# Side-chain swaps in a minibinder against acyl carrier protein

The target is acyl carrier protein from Synechococcus sp.

Target sequence: MSQEILEKVRSIVAEQLSVDAAEVKPESNFQNDLGADSLDTVELVMALEEAFDIEIPDEAAEGIATVGDAVSYIQEKKG

Starting binder sequence: MSRRERKKQRYIRAFTEYLNARESVSEETAELLIAIIEKLLFEADSDEEVVKTYRALRKIIRAIVKALQ

The two are predicted to dock like this:
């Protein structure tokens, strides 16, 4: 797992969900652990697309439940 | 279905889940709000308009839910 990508994702997630960055771990589930509602998750996906200059199709977005899922997807698209 | 139409459907589904998760929002109120959301998203004619419409609706819907509790 790329530490650079992880730290950038952590920062974005903390800002979008108004949580402490220290609470944001690879195993953290956006909805169950970080309190994201369904509107938060849409906005989070948009923020990640903008930050990494990538496209996250609906099918991929549905598979992104944890911070680690997001990092893995971004690594795959950037690498 | 087009990429734009898939985004509209994802956004509608997100609003539906959000409204249905709220005890302060009756099923009838949720159905009316979703119908309005669908209509407004249907009118968006570009990718930029879809995103702009979603973000405006998110603000409005959150405010309505807050007012109902």
């Amino acid at each position: 797992m790329s530490q650079e990508i992880l730290e950038k994702v952590r920062s974005i997630v903390a800002e979008q969900l108004s949580v402490d960055a220290a609470e944001v771990k690879p195993e953290s589930n956006f909805q169950n652990d970080l309190g994201a509602d369904s509107l938060d998750t849409v906005e989070l996906v948009m923020a990640l697309e903008e930050a990494f200059d990538i496209e996250i199709p609906d099918e991929a977005a549905e598979g992104i439940a944890t911070v680690g899922d997001a990092v893995s997807y971004i690594q795959e698209k950037k690498g | 279905m087009s990429r734009r139409e898939r985004k509209k459907q994802r956004y509608i589904r997100a609003f539906t889940e959000y409204l249905n998760a709220r005890e302060s929002v009756s099923e009838e109120t949720a159905e009316l709000l979703i119908a309005i959301i669908e209509k407004l998203l249907f009118e968006a004619d570009s990718d930029e308009e879809v995103v702009k419409t979603y973000r405006a609706l998110r603000k409005i819907i959150r405010a309505i839910v807050k007012a109902l509790q």

All structures here are computed rather than measured, as is each verdict on whether a swap strengthens, weakens or maintains binding.

## Helices 1 and 3 at the target's Ser38 to Met46 stretch

The first step makes the binder swaps K7S and R58P, and is predicted to be very harmful. In the parent, the best design so far, Lys7 grazes the target's Asp58, and Arg58 rests against target Leu39 and Glu43. The variant cannot be placed reliably on the target. Proline may disrupt helix 3, since it lacks a backbone amide hydrogen, but neither swap is tested alone.

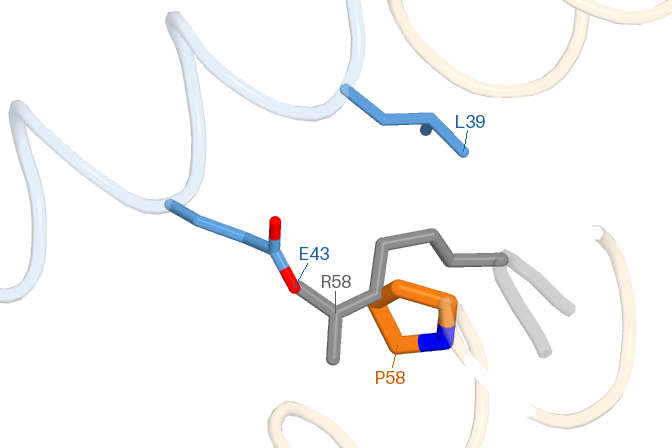
R58P beside target Leu39 and Glu43, with the old side chain gray, the new one orange and target residues blue. Only one of the repeated predictions is pictured each time, with dashes for its possible hydrogen bonds; a bond that most other predictions lack is treated as absent in the text.

Pairing R10L with V51S is computed to be unfavorable. Binder position 10 trades its salt bridge with target Asp58 for contact with target Met46, which the small, polar Ser51 no longer holds. Binder Tyr54 also loses Met46, while Lys7 gains it and Ala14 reaches target Val42. The new contacts apparently do not repay the losses.

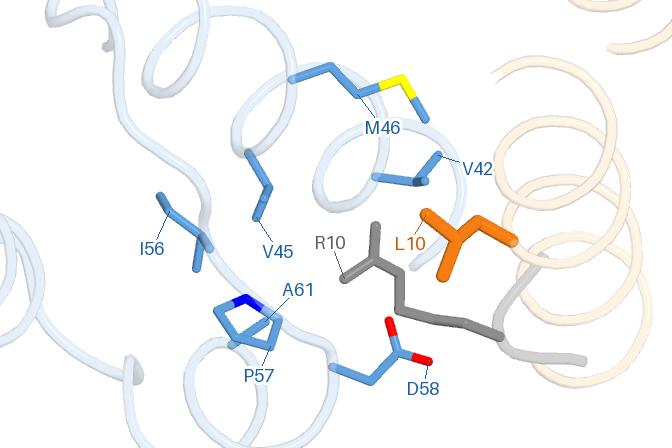
R10L among target residues including Met46, Asp58 and Ala61.

A14D is predicted to impair binding severely. The parent's Ala14 sits against target Ser38 and forms a backbone hydrogen bond with it, whereas the variant has no dependable bound arrangement. This close approach probably leaves little room for a larger, negative side chain, especially facing an acidic target.

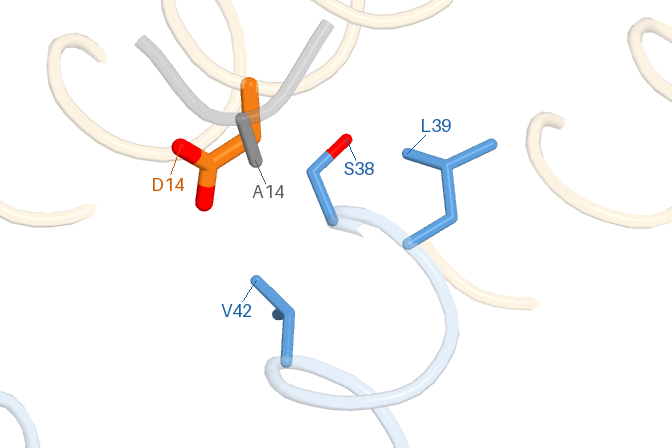
A14D with target Ser38, Leu39 and Val42.

The next step, R6I with Y11T, is predicted to be harmful. Binder position 6 only brushes target Asp58 with either residue. Tyr11, however, covers target Val42 and Met46, and the shorter threonine makes no lasting contact. That loss is the likelier cause, although the swaps are not separated.

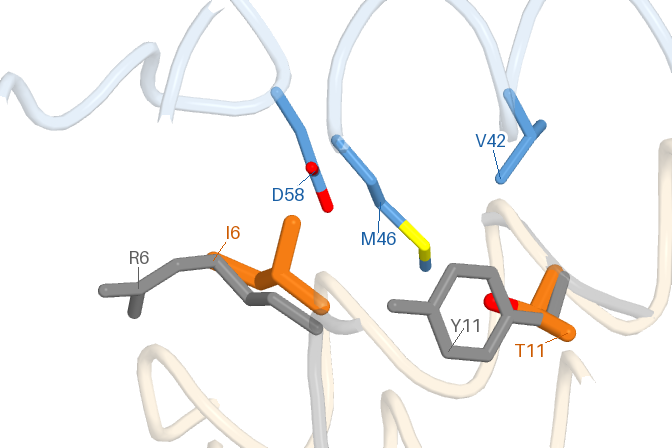
Y11T and R6I with target Val42, Met46 and Asp58.

Together, K7R and Y54F are predicted to improve binding. Where Lys7 hardly reaches the target, Arg7 forms a salt bridge with target Glu49. Phe54 gives up the tyrosine's hydrogen bond to the backbone of target Leu39 but keeps its ring against Leu39, Val42 and Met46. The gain may come from the charge pair, from a less polar ring on a hydrophobic patch, or from both. This variant replaces the starting design as the parent.

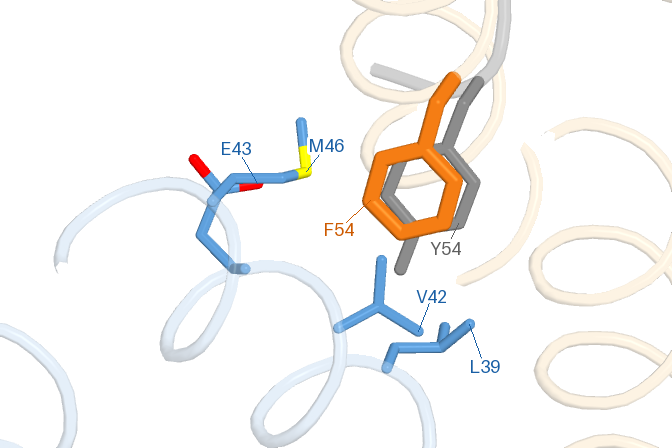
Y54F with target Leu39, Val42, Glu43 and Met46.

## Around the target's Leu39 and its acidic neighbors

For F15H, the computed effect is unfavorable. Both the old and new binder rings lie against target Leu39, so the contact itself survives. Histidine is smaller and more polar, and is plausibly a poorer partner for leucine's hydrocarbon side chain.

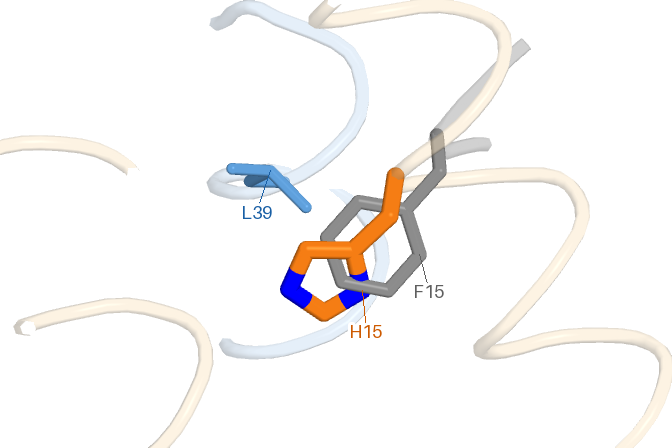
F15H beside target Leu39.

Combining R55H and R62Y is predicted to be strongly harmful. In the parent, Arg55 forms salt bridges with target Glu43 and Glu50, and Arg62 with target Asp37 and Asp40. These give way to hydrogen bonds from His55 to Glu43 and from Tyr62 to Asp37, and binder Arg22 loses its own bridge to Asp37. Despite some new contacts elsewhere, largely neutral groups seem to serve these carboxylates poorly.

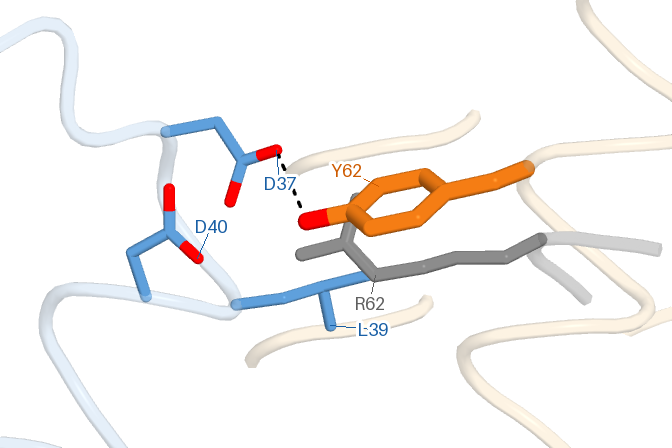
R62Y with target Asp37, Leu39 and Asp40.

F15I is computed to be highly unfavorable. Isoleucine still meets target Leu39, while close contact with target Glu43 passes from binder Arg55 to Arg58. These changes do not explain so large an effect, though a branched side chain may fit less well than a flat ring.

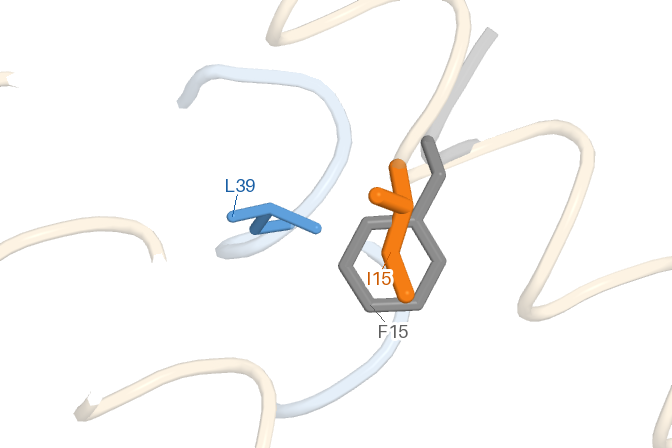
F15I beside target Leu39.

The swap R58A is predicted to be very helpful. In the current parent, Arg58 lies along target Leu39 and pairs with target Asp40, whereas alanine only skims Leu39 and Glu43. Binder Phe54 gains contact with target Glu43, and Arg55 loses its hold on that residue. The contacts offer no clear reason for the gain, but removing a long side chain may relieve crowding or repulsion near binder Arg55 and Arg62. R58A joins K7R and Y54F in the parent.

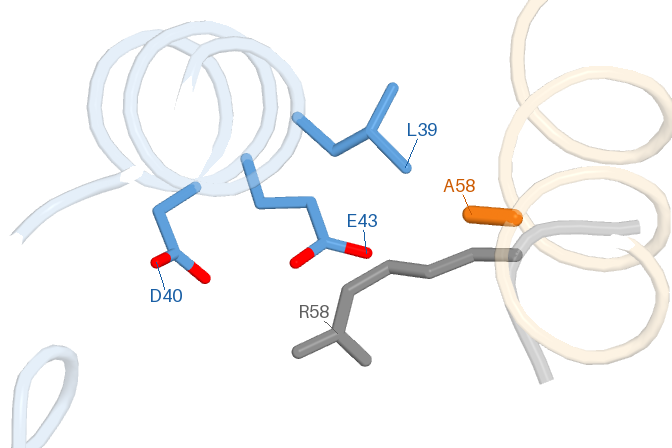
R58A with target Leu39, Asp40 and Glu43.

## Along binder helix 3

With F54L and R62N, binding is predicted to be greatly impaired. The parent's Phe54 spans target Leu39, Val42, Glu43 and Met46, and its Arg62 bridges to target Asp37 and Asp40. No trustworthy complex emerges for the variant. A ring and a charge disappear together, so their shares of the loss are unknown.

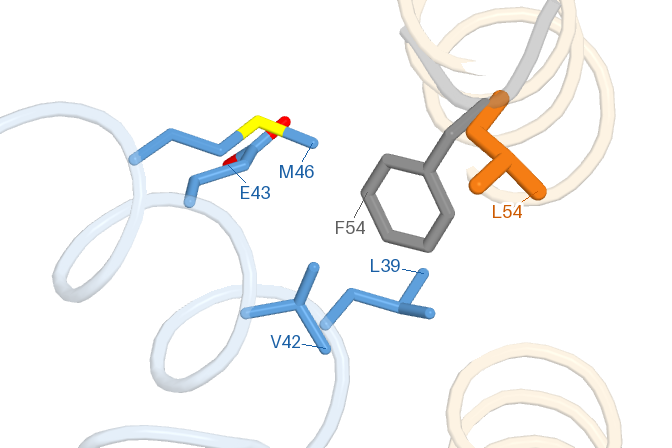
F54L, with the variant overlaid on the parent's pose, near target Leu39, Val42, Glu43 and Met46.

A step to V51W is computed to be very unfavorable. Val51 touches target Met46, and tryptophan reaches target Glu43 as well. However, binder Phe54 loses Met46, and Arg7 and Arg13 lose the salt bridges they make in this parent with target Asp58 and Glu62, respectively. The bulky indole probably shifts the binder, so a local gain in contact comes at a wider cost.

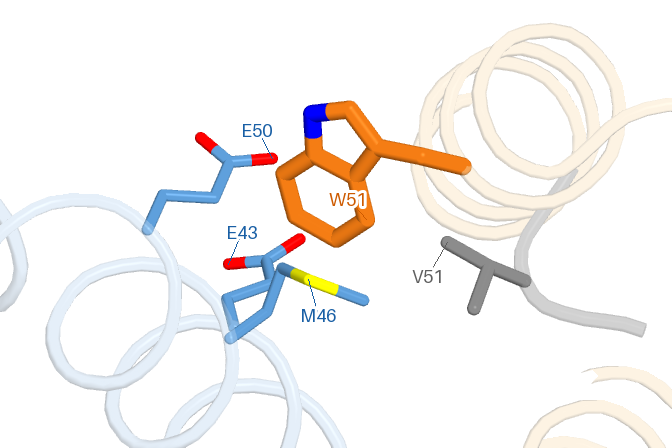
V51W with target Glu43, Met46 and Glu50.

On its own, R62L is predicted to be severely harmful. Binder Arg62 pairs with target Asp37 and Asp40 while leaning on Leu39, and with leucine in its place the model finds no convincing way to seat the binder. Leucine could supply hydrophobic contact but no charge, which suggests that these salt bridges anchor the interface.

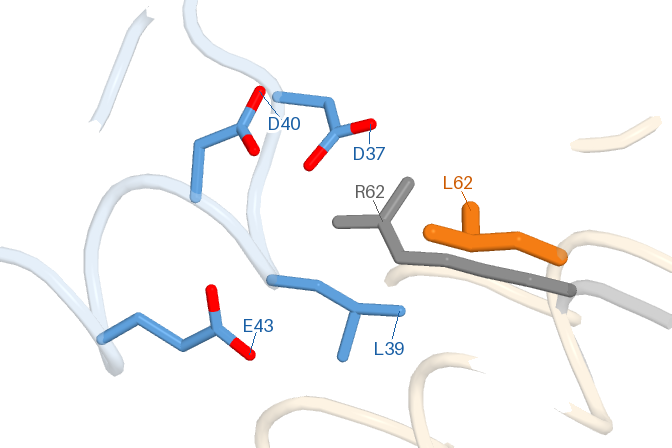
R62L with target Asp37, Leu39, Asp40 and Glu43.

## Along binder helix 1

Y11F is predicted to impair binding. The ring still covers target Val42 and Met46, but binder Arg7 loses its salt bridge with target Asp58. How the missing hydroxyl would cause this is unclear. The same chemical change belongs to a favorable pair at position 54, so each tyrosine needs judging in its own setting.

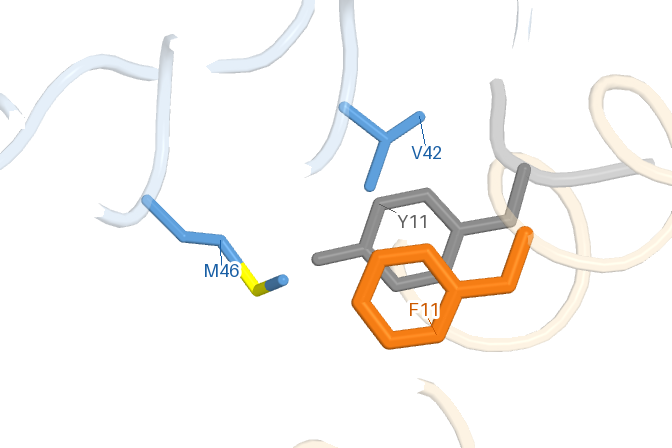
Y11F with target Val42 and Met46.

R10L, now made alone, is computed to be strongly unfavorable. The parent's Arg10 lies against target Asp58 and Ala61 and forms a salt bridge with the aspartate. Leucine keeps only the contact with Asp58, placing a nonpolar group beside a carboxylate that likely prefers a polar partner.

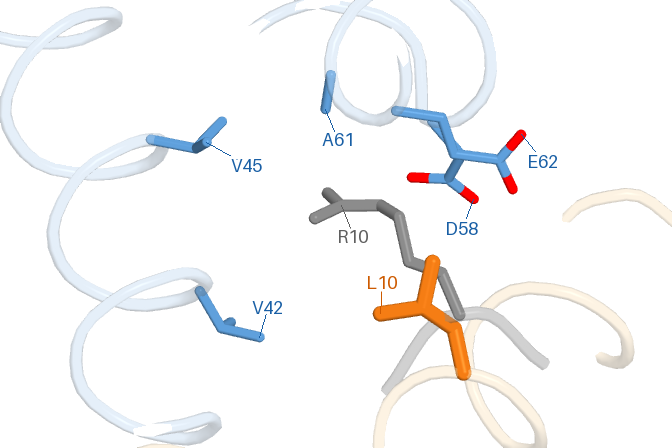
R10L among target residues including Asp58, Ala61 and Glu62.

The F15L step is predicted to be very harmful. Leucine preserves contact with target Leu39, yet binder Arg7 and Arg13 lose their bridges to target Asp58 and Glu62. Considered alongside histidine and isoleucine, this suggests that position 15 needs both the shape of a ring and a nonpolar surface.

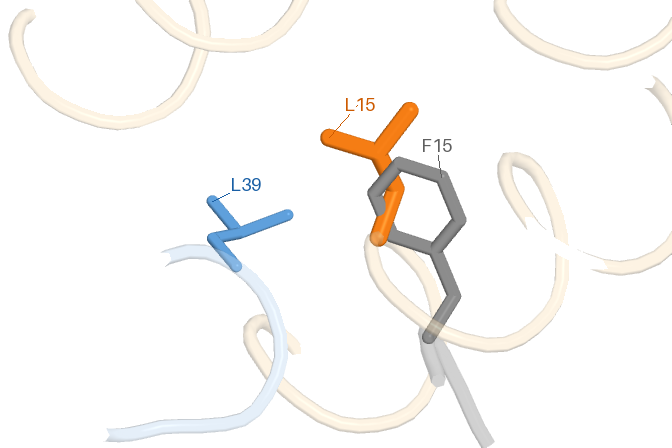
F15L beside target Leu39.

For R10T, the predicted effect is harmful. Threonine hydrogen-bonds to target Asp58 but lacks arginine's salt bridge and its reach to target Ala61. The penalty is milder than leucine's, consistent with a polar group partly standing in for a positive charge.

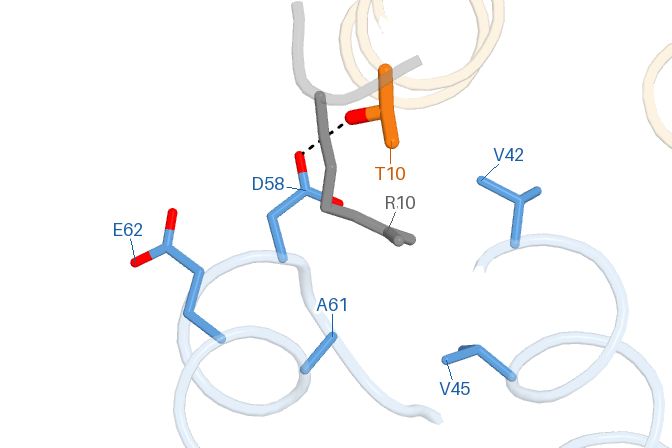
R10T among target residues including Asp58, Ala61 and Glu62.

## The whole interface

The best design carries K7R, Y54F and R58A, and is predicted to bind far better than the starting one.

Final binder sequence: MSRRERRKQRYIRAFTEYLNARESVSEETAELLIAIIEKLLFEADSDEEVVKTFRALAKIIRAIVKALQ

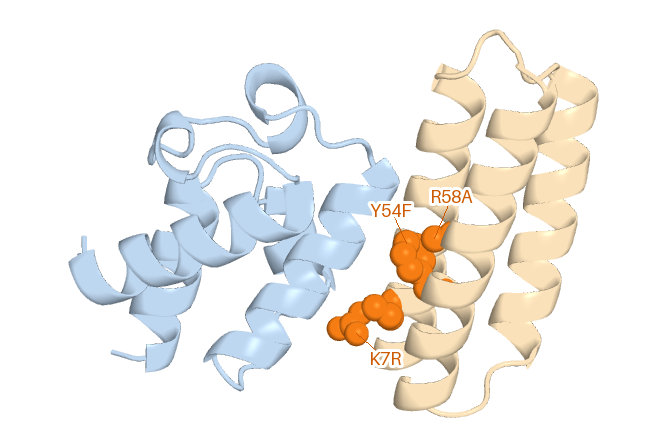
The final complex, with the target pale blue, the binder pale orange and side chains that differ from the start as orange spheres.

The predictions favor a binder that covers the target's hydrophobic Leu39, Val42 and Met46 with aromatic rings: Tyr11, Phe15 and Phe54, the last supported only in combination with Arg7. Binder Tyr18 also contacts Leu39 but is never varied. Compact residues are preferred nearby, namely Ala14 against target Ser38, Val51 against target Met46, and alanine at binder position 58.

Around this patch, the predictions favor arginines that meet the target's carboxylates. The clearest cases are binder Arg10 with target Asp58 and binder Arg62 with target Asp37 and Asp40. Binder Arg3, Arg7, Arg13, Arg22 and Arg55 also form salt bridges in the final model, though none is tested alone. Not every bridge is worth keeping, as R58A shows.

The changes to avoid in the binder are neutral replacements for Arg10 or Arg62, aliphatic or polar substitutes for Phe15, trimming Tyr11, an acid at position 14, great bulk at position 51 and, probably, proline within helix 3.